# Pyridoxamine 5'-Phosphate Oxidase: Worked Problems in Binder Design

The target is pyridoxamine 5'-phosphate oxidase from Nocardioides.

Target sequence: MLHHRDLSPDECLAHLREAEVGRMAVSTPGGPHIVPLTYVLHDGRVVVRTSPWSIVGTHAREGLVAFEVDALDVASRSGWSVVVRGRGEFVTDPARLAAVRECWPVPWAAGTRTLVVALPTTDVTGRTFGASSIAHSA

Starting design, a 76-residue minibinder and the first working design: RSYKVLRAPRPSNGDSIFRVFYKGDIVDVGFDKNGKVLYALQHKDTLTPKELKELLKELIEANKSGELDEVIKEFQ

The two are predicted to dock like this:
Amino acid sequence: MLHHRDLSPDECLAHLREAEVGRMAVSTPGGPHIVPLTYVLHDGRVVVRTSPWSIVGTHAREGLVAFEVDALDVASRSGWSVVVRGRGEFVTDPARLAAVRECWPVPWAAGTRTLVVALPTTDVTGRTFGASSIAHSA
Amino acid sequence: RSYKVLRAPRPSNGDSIFRVFYKGDIVDVGFDKNGKVLYALQHKDTLTPKELKELLKELIEANKSGELDEVIKEFQ
Repeated sequence: MLHHRDLSPDECLAHLREAEVGRMAVSTPGGPHIVPLTYVLHDGRVVVRTSPWSIVGTHAREGLVAFEVDALDVASRSGWSVVVRGRGEFVTDPARLAAVRECWPVPWAAGTRTLVVALPTTDVTGRTFGASSIAHSA
Repeated sequence: RSYKVLRAPRPSNGDSIFRVFYKGDIVDVGFDKNGKVLYALQHKDTLTPKELKELLKELIEANKSGELDEVIKEFQ
């Protein structure tokens, strides 16, 4: 039997630190878009790499966006999901860019330039489901 | 001017984004609503820091003078 509950903000942040891929929902004049993105959680912010011409690069600062991360284990029938809502901000400070590069899961290629967008995690919600909470206490 | 504007999208938040061709590279430059540079991103990473600084100086001046506003109208 599956148990469902809402996650606390601290539990949401813990899950965000564990994963590397999420989906950003962005509103545009042509309607909503969902864009899969690799991310890191850095300094209390979801940080993604994109290009200036992408849906995210063009529209993430125009209004509220949502960023969703989840994990599902079908064999154990357990999982969680986390949603962060907020307004994207460009990261342009060289020291902050260097810090993001240091924690990125895959080194950035030489000669590659990318637009870095950060989303504060001050509006974070989440749910978990499964047979036991023991895995969440470790 | 030493660059050619290739594209100029208009986000509704007051930012201005320009894709320019300059000395063999494509550079994406963003300005906020107050004219401050948000980013300058090279596609091929072939410009020296001096060349990029020279490009930004020209674009900042053209943005202040309203010259880029006229270019934007051509893309409408």

Every structure and every binding outcome below comes from computation; none was measured in a laboratory.

## 1. F18N/R19E

Is the F18N/R19E variant an improvement over the working design for binding the target? No, it is predicted to be about on par, so the working design stays as it is. Both positions lie on the binder's second strand. F18N trades a large aromatic side chain for a small polar one, and R19E turns a positive charge negative. Neither design has a reliably predicted placement on the target, so contacts cannot explain the tie.

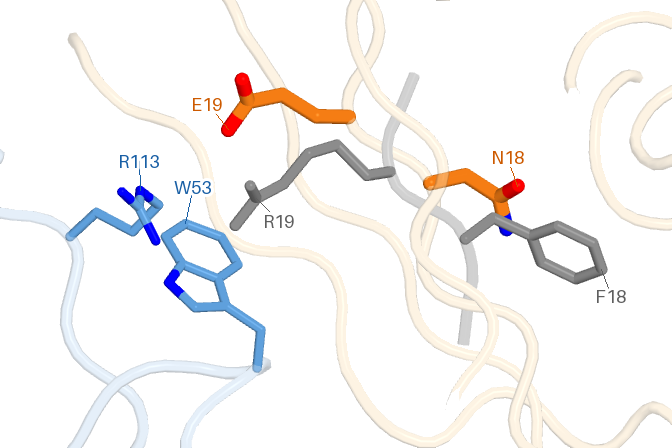
Close-up of F18N/R19E, with the old side chains in gray, the new ones in orange and target residues W53 and R113 in blue. Here and below, any dashes link polar atoms that lie close in one sampled model; a bond that most other predictions lack is treated as absent in the text.

## 2. N13D/L38A

Is the N13D/L38A variant going to bind the target worse? Yes, worse, by prediction, and it is set aside. N13D puts a negative charge in a binder loop, while L38A cuts a greasy side chain on the fourth strand down to a single methyl group. The placement is again too uncertain to show what either residue touches, and the two replacements came together, so the loss cannot be assigned to one of them.

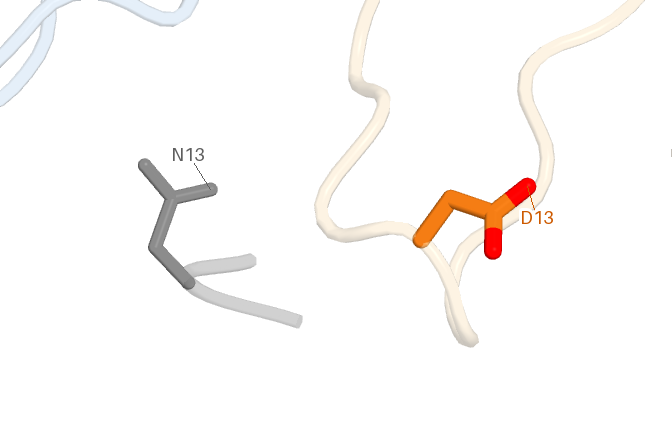
Close-up of N13D, with the old binder laid onto the new pose and no target residue close enough to be drawn.

## 3. D15E/D28N

What consequence does D15E/D28N have for the binding of the binder to the target? Binding is predicted to become weaker, and the working design is kept. D15E, on the second strand, keeps its negative charge but gains length. D28N, on the third strand, keeps its approximate size but loses its charge. Without a dependable interface model, there is no contact to blame.

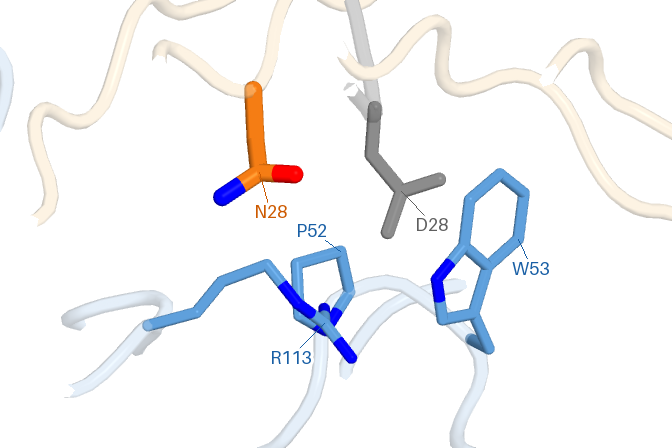
Close-up of D28N, with target residues P52, W53 and R113.

## 4. P11L/N13D/D28V

I'm planning to introduce P11L/N13D/D28V. What happens to binding? It is predicted to decrease, so none of the three is carried forward. P11L places a larger, more flexible greasy residue on the first strand, N13D adds a loop charge, and D28V swaps a charged side chain for a greasy one. This is the second loss for a set containing N13D and the second for one removing the charge at 28, but both times with company, and the contacts remain unresolved.

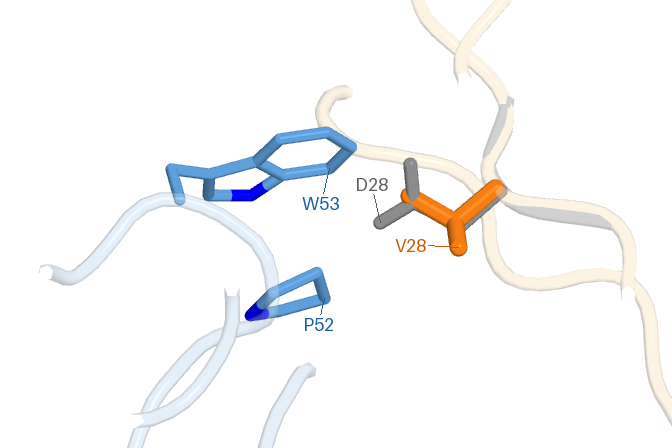
Close-up of D28V, with the old binder laid onto the new pose and target residues P52 and W53.

## 5. P11N

Is the P11N variant an improvement over the working design? Yes, an improvement by prediction, and N11 joins the working design. The replacement stands alone, so the gain belongs to it. P11 had no reliably modelled contacts. N11, on the first strand, has a side chain that hydrogen-bonds to the backbone of target T58 and rests against target E62. A likely reason is that asparagine's polar side chain can form hydrogen bonds that proline's cannot.

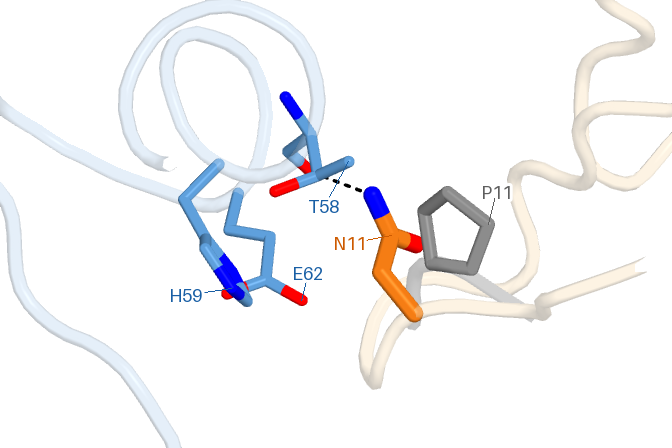
Close-up of P11N, with target residues T58, H59 and E62.

## 6. H43E/D45P

Is the H43E/D45P variant going to bind the target worse? No, it is predicted to bind far better, and both replacements are carried forward. In one binder loop, H43 had lain against target R113 and D45 against target T112. Now E43 sits against target A110 and G111, and its side chain hydrogen-bonds to the backbone of G111. P45 makes only slight contact, with target R101.

The whole binder also shifts. N11 gains contact with target W53 and hydrogen bonds to T58's side chain and P52's backbone, while S12 loses its hydrogen bonds to target E62. The new loop contacts may help, but the shift and the pairing prevent a clean division of credit.

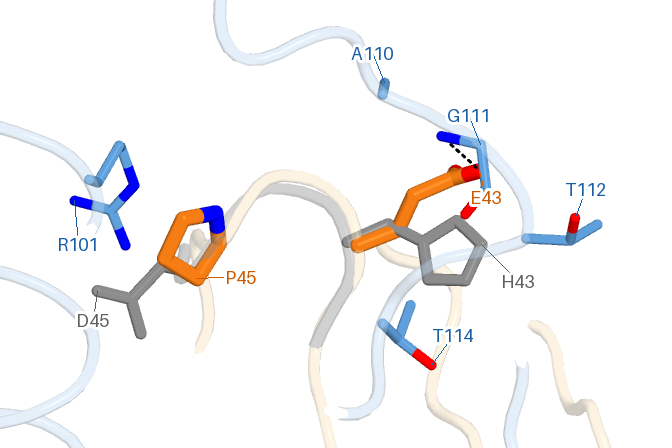
Close-up of H43E/D45P, with the old binder laid onto the new pose and target residues R101, A110, G111, T112 and T114.

## 7. R7Q

What consequence does R7Q have for binding? It is predicted to become weaker, so R7 stays. On the first strand, R7 lies against target W53; Q7 finds no lasting partner on the target. Contacts from N11 to W53 and from Y39 to target L115 disappear too. The probable reason is reach and charge: arginine's long, positively charged side chain can lie along tryptophan's aromatic surface, and glutamine is shorter and neutral.

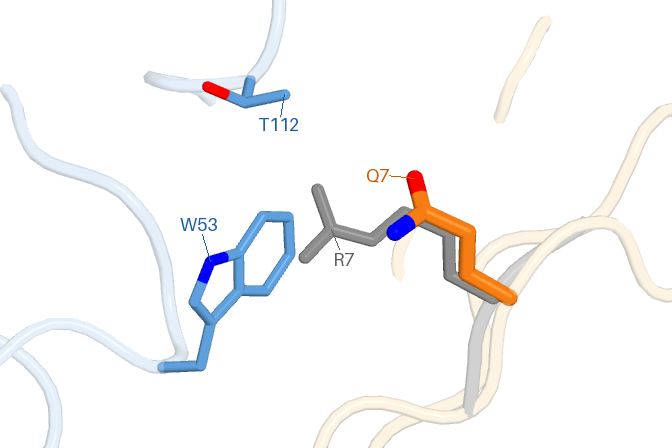
Close-up of R7Q, with target residues W53 and T112.

## 8. S12P

I'm planning to introduce S12P. What happens to binding? It is predicted to decrease, and S12 is retained. This loop residue only grazes target T58 and H59, whereas P12 rests more fully against T58. The added contact does not pay off, and neighboring N11 loses its touch on target W53. Proline is rigid, so it may disturb the residues beside it.

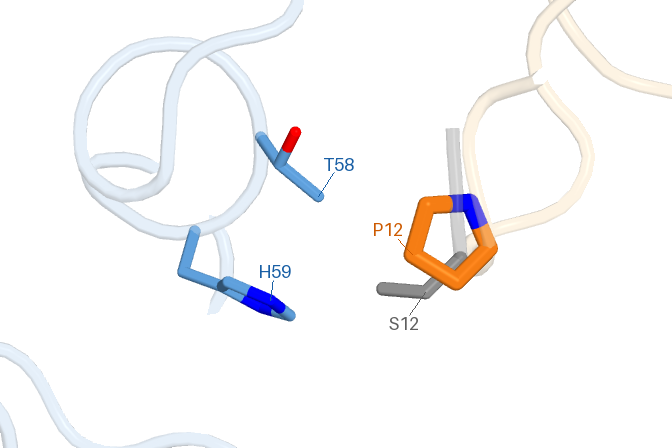
Close-up of S12P, with target residues T58 and H59.

## 9. P9K

Is the P9K variant an improvement over the working design? No, the prediction puts it about level, so P9 remains for now. On the first strand, P9 lies against target W53. K9 keeps that contact and adds a hydrogen bond to target T58.

The binder shifts as this happens. S12 regains a hydrogen bond to target E62 and D15 forms a salt bridge with target R61, but N11 loses its contact with W53 and its hydrogen bonds to P52 and T58. R19 also comes near target R113, which carries the same charge. Gains and losses plausibly cancel.

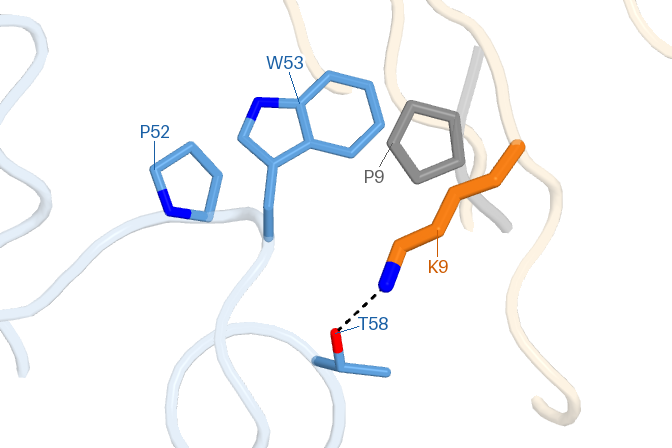
Close-up of P9K, with the old binder laid onto the new pose and target residues P52, W53 and T58.

## 10. P9R/R19E/K36N

Is the P9R/R19E/K36N variant going to bind worse? No, better, by prediction, and all three replacements enter the working design. R9 keeps the contact with target W53, adds T58, and hydrogen-bonds to T58 and to the backbone of P52. R19 had touched W53 and T112 and hydrogen-bonded to the backbone of G111; E19 keeps W53 and forms a salt bridge with target R113. K36, in a loop, has no lasting target contact before or after its replacement.

The binder shifts much as it did with P9K, again at the expense of N11's hydrogen bonds. Opposite charges at E19 and R113 offer a plausible reason for the gain, but the trio does not isolate it.

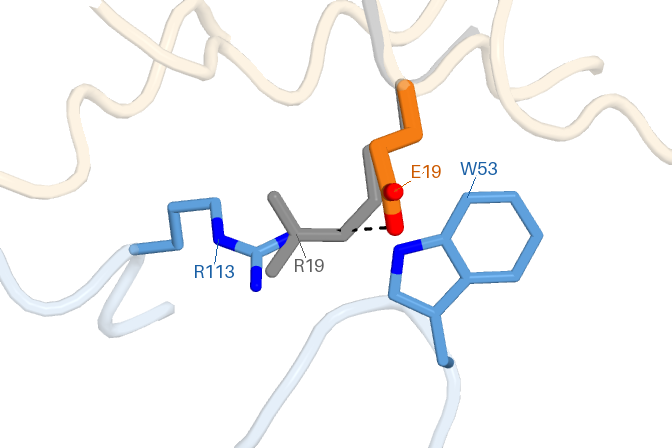
Close-up of R19E, with the old binder laid onto the new pose and target residues W53 and R113.

## 11. I17M/P45Q

What consequence does I17M/P45Q have for binding? It is predicted to become weaker, and neither replacement is kept. On the second strand, I17 lies against target P52 and W53; M17 keeps both and reaches T58. In the loop, P45 touches target A110 and G111, while Q45 keeps only G111. R9 loses its hydrogen bonds to P52 and T58, although N11 gains one to T58's backbone. The lost R9 bonds may outweigh the new contacts, but which replacement disturbs them is unclear.

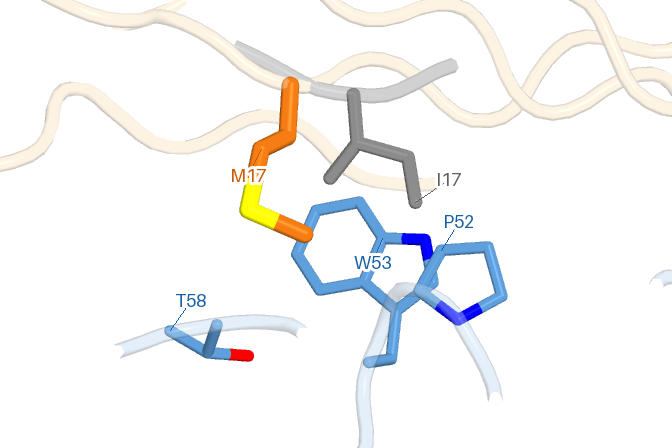
Close-up of I17M, with target residues P52, W53 and T58.

## 12. I17T/L41S/E43Q

I'm planning to introduce I17T/L41S/E43Q. What happens to binding? It is predicted to decrease sharply, and the working design stands. T17 loses target P52. On the fourth strand, L41 spans target P52, R113, T114 and L115, while S41 retains only a hydrogen bond to T114's backbone. E43 has a salt bridge with target R113; Q43 still touches R113 but has no charge to pair with it. The likely cost is greasy surface and charge pairing lost together, in unknown shares.

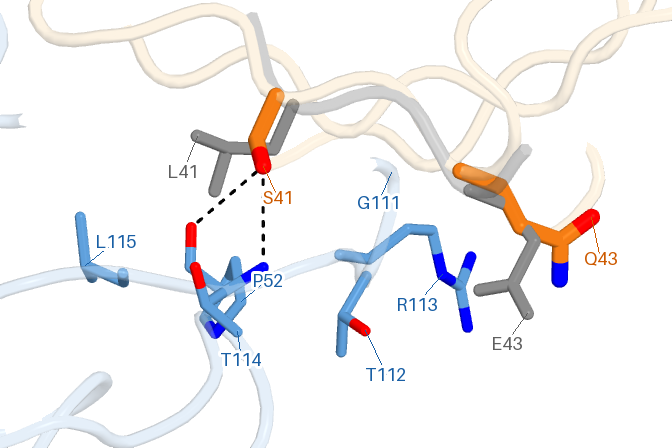
Close-up of L41S/E43Q, with target residues P52, G111, T112, R113, T114 and L115.

## 13. N11L/E19R

Is the N11L/E19R variant an improvement over the working design? No, it is predicted to be about on par, so N11 and E19 stay. L11 keeps N11's contact with target T58. R19 still lies against target W53, but the salt bridge with R113 gives way to two like charges close together. R9 loses hydrogen bonds as well. The contacts suggest a loss that the prediction does not show, and they do not explain why.

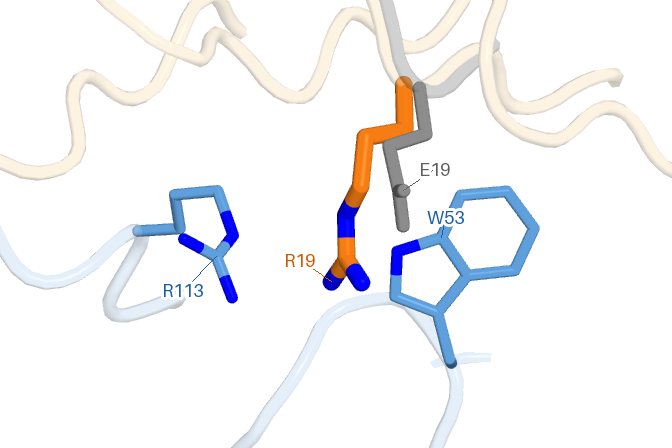
Close-up of E19R, with target residues W53 and R113.

## 14. E19I/D28Q

Is the E19I/D28Q variant going to bind the target worse? Yes, far worse, by prediction, and it is rejected. I19 keeps the contact with target W53 but not the salt bridge with R113. On the third strand, D28 touches target P52, W53 and R113, with a hydrogen bond to W53 and a salt bridge to R113; Q28 keeps only P52. Losing two negative partners for R113 is a reasonable explanation, though the pair leaves their shares open.

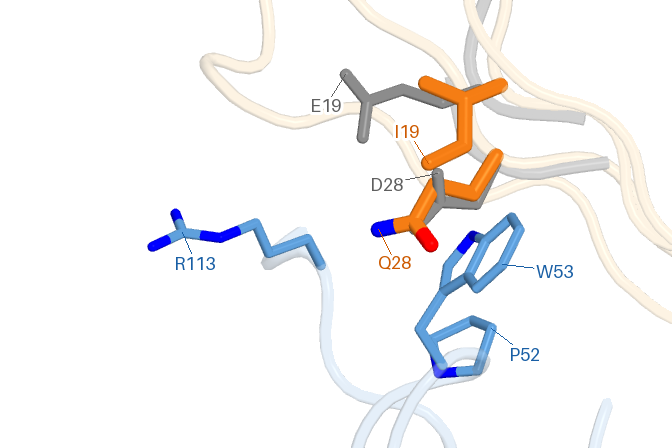
Close-up of E19I/D28Q, with target residues P52, W53 and R113.

## 15. A8Y/E19D/L41F

What consequence does A8Y/E19D/L41F have for binding? It is predicted to become far weaker, and the working design is unchanged. A8 only brushes target W53, E19 pairs with R113, and L41 covers P52, R113, T114 and L115. With all three replaced, the model no longer places the binder reliably, so the new contacts are unknown. Two of the replacements add aromatic bulk, which may not fit, but no single one can be blamed.

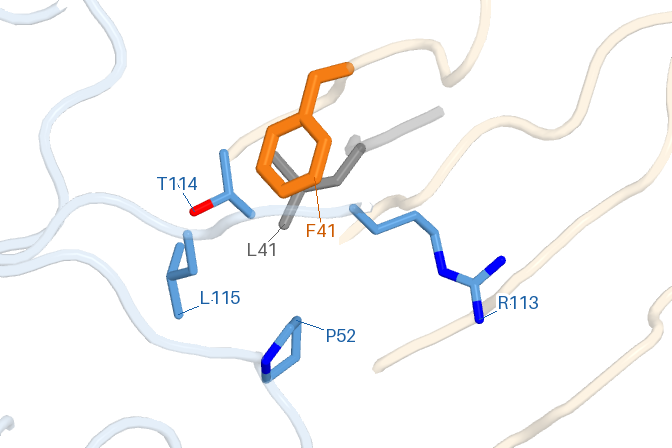
Close-up of L41F, with target residues P52, R113, T114 and L115.

## 16. L41I

I'm planning to introduce L41I. What happens to binding? It is predicted to decrease, so L41 stays. I41 still touches target R113, T114 and L115 but loses P52. R9's hydrogen bond to P52's backbone and D28's contact with W53 go too. Leucine and isoleucine are equally greasy and similar in size, so the difference in branching is the likely cause.

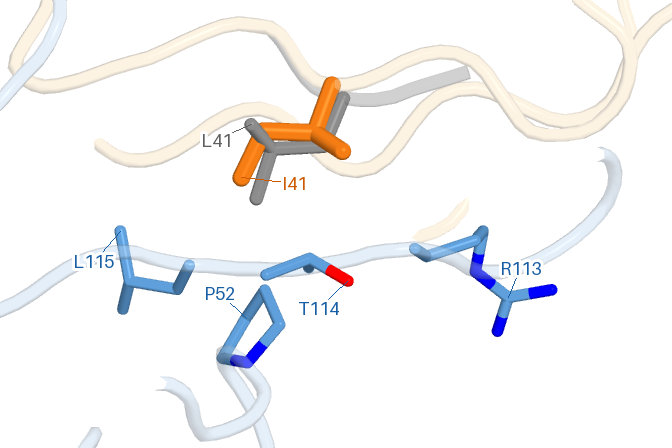
Close-up of L41I, with target residues P52, R113, T114 and L115.

## The final design

The best design overall is the one that emerged from P9R/R19E/K36N. Relative to the start it carries P9R, P11N, R19E, K36N, H43E and D45P, and it is predicted to bind far better.

Final sequence: RSYKVLRARRNSNGDSIFEVFYKGDIVDVGFDKNGNVLYALQEKPTLTPKELKELLKELIEANKSGELDEVIKEFQ

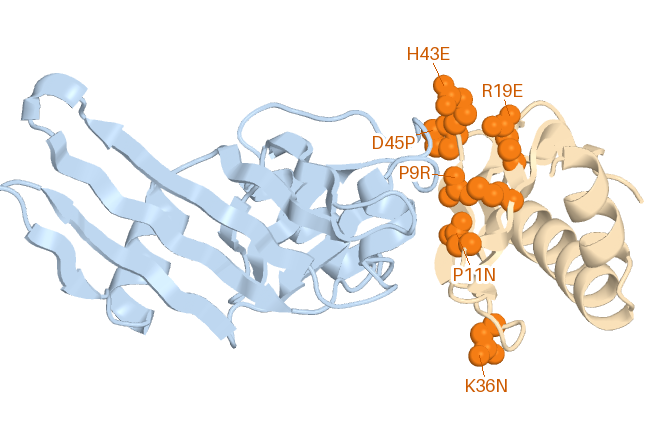
The whole final complex, with the target in pale blue, the binder in pale orange and the side chains that differ from the start as orange spheres.

## What this target wants from a binder

The predictions favor a greasy center ringed by matched charges. At the center, L41 is the clearest requirement: isoleucine alone weakens predicted binding, and serine and phenylalanine appear only in sets that fare far worse. I17, against target P52 and W53, also looks worth keeping, though its replacements were never tested alone.

Around target R113, negative side chains appear to suit positions 28 and 43. Every set that removes the charge at 28 loses, as does the one that removes it at 43, always alongside other changes. Position 19 is less settled, because arginine there, paired with N11L, comes out about even. D15 faces target R61 and is best left alone, on limited evidence.

On the first strand, a long positive side chain is favored at 7, where glutamine alone does worse. At 9, lysine merely matches proline, and arginine's gain came in company. Asparagine at 11 beats proline, but leucine may serve as well in the later design. Avoid proline at 12, and be wary of a negative charge at 13, which lies near target E62.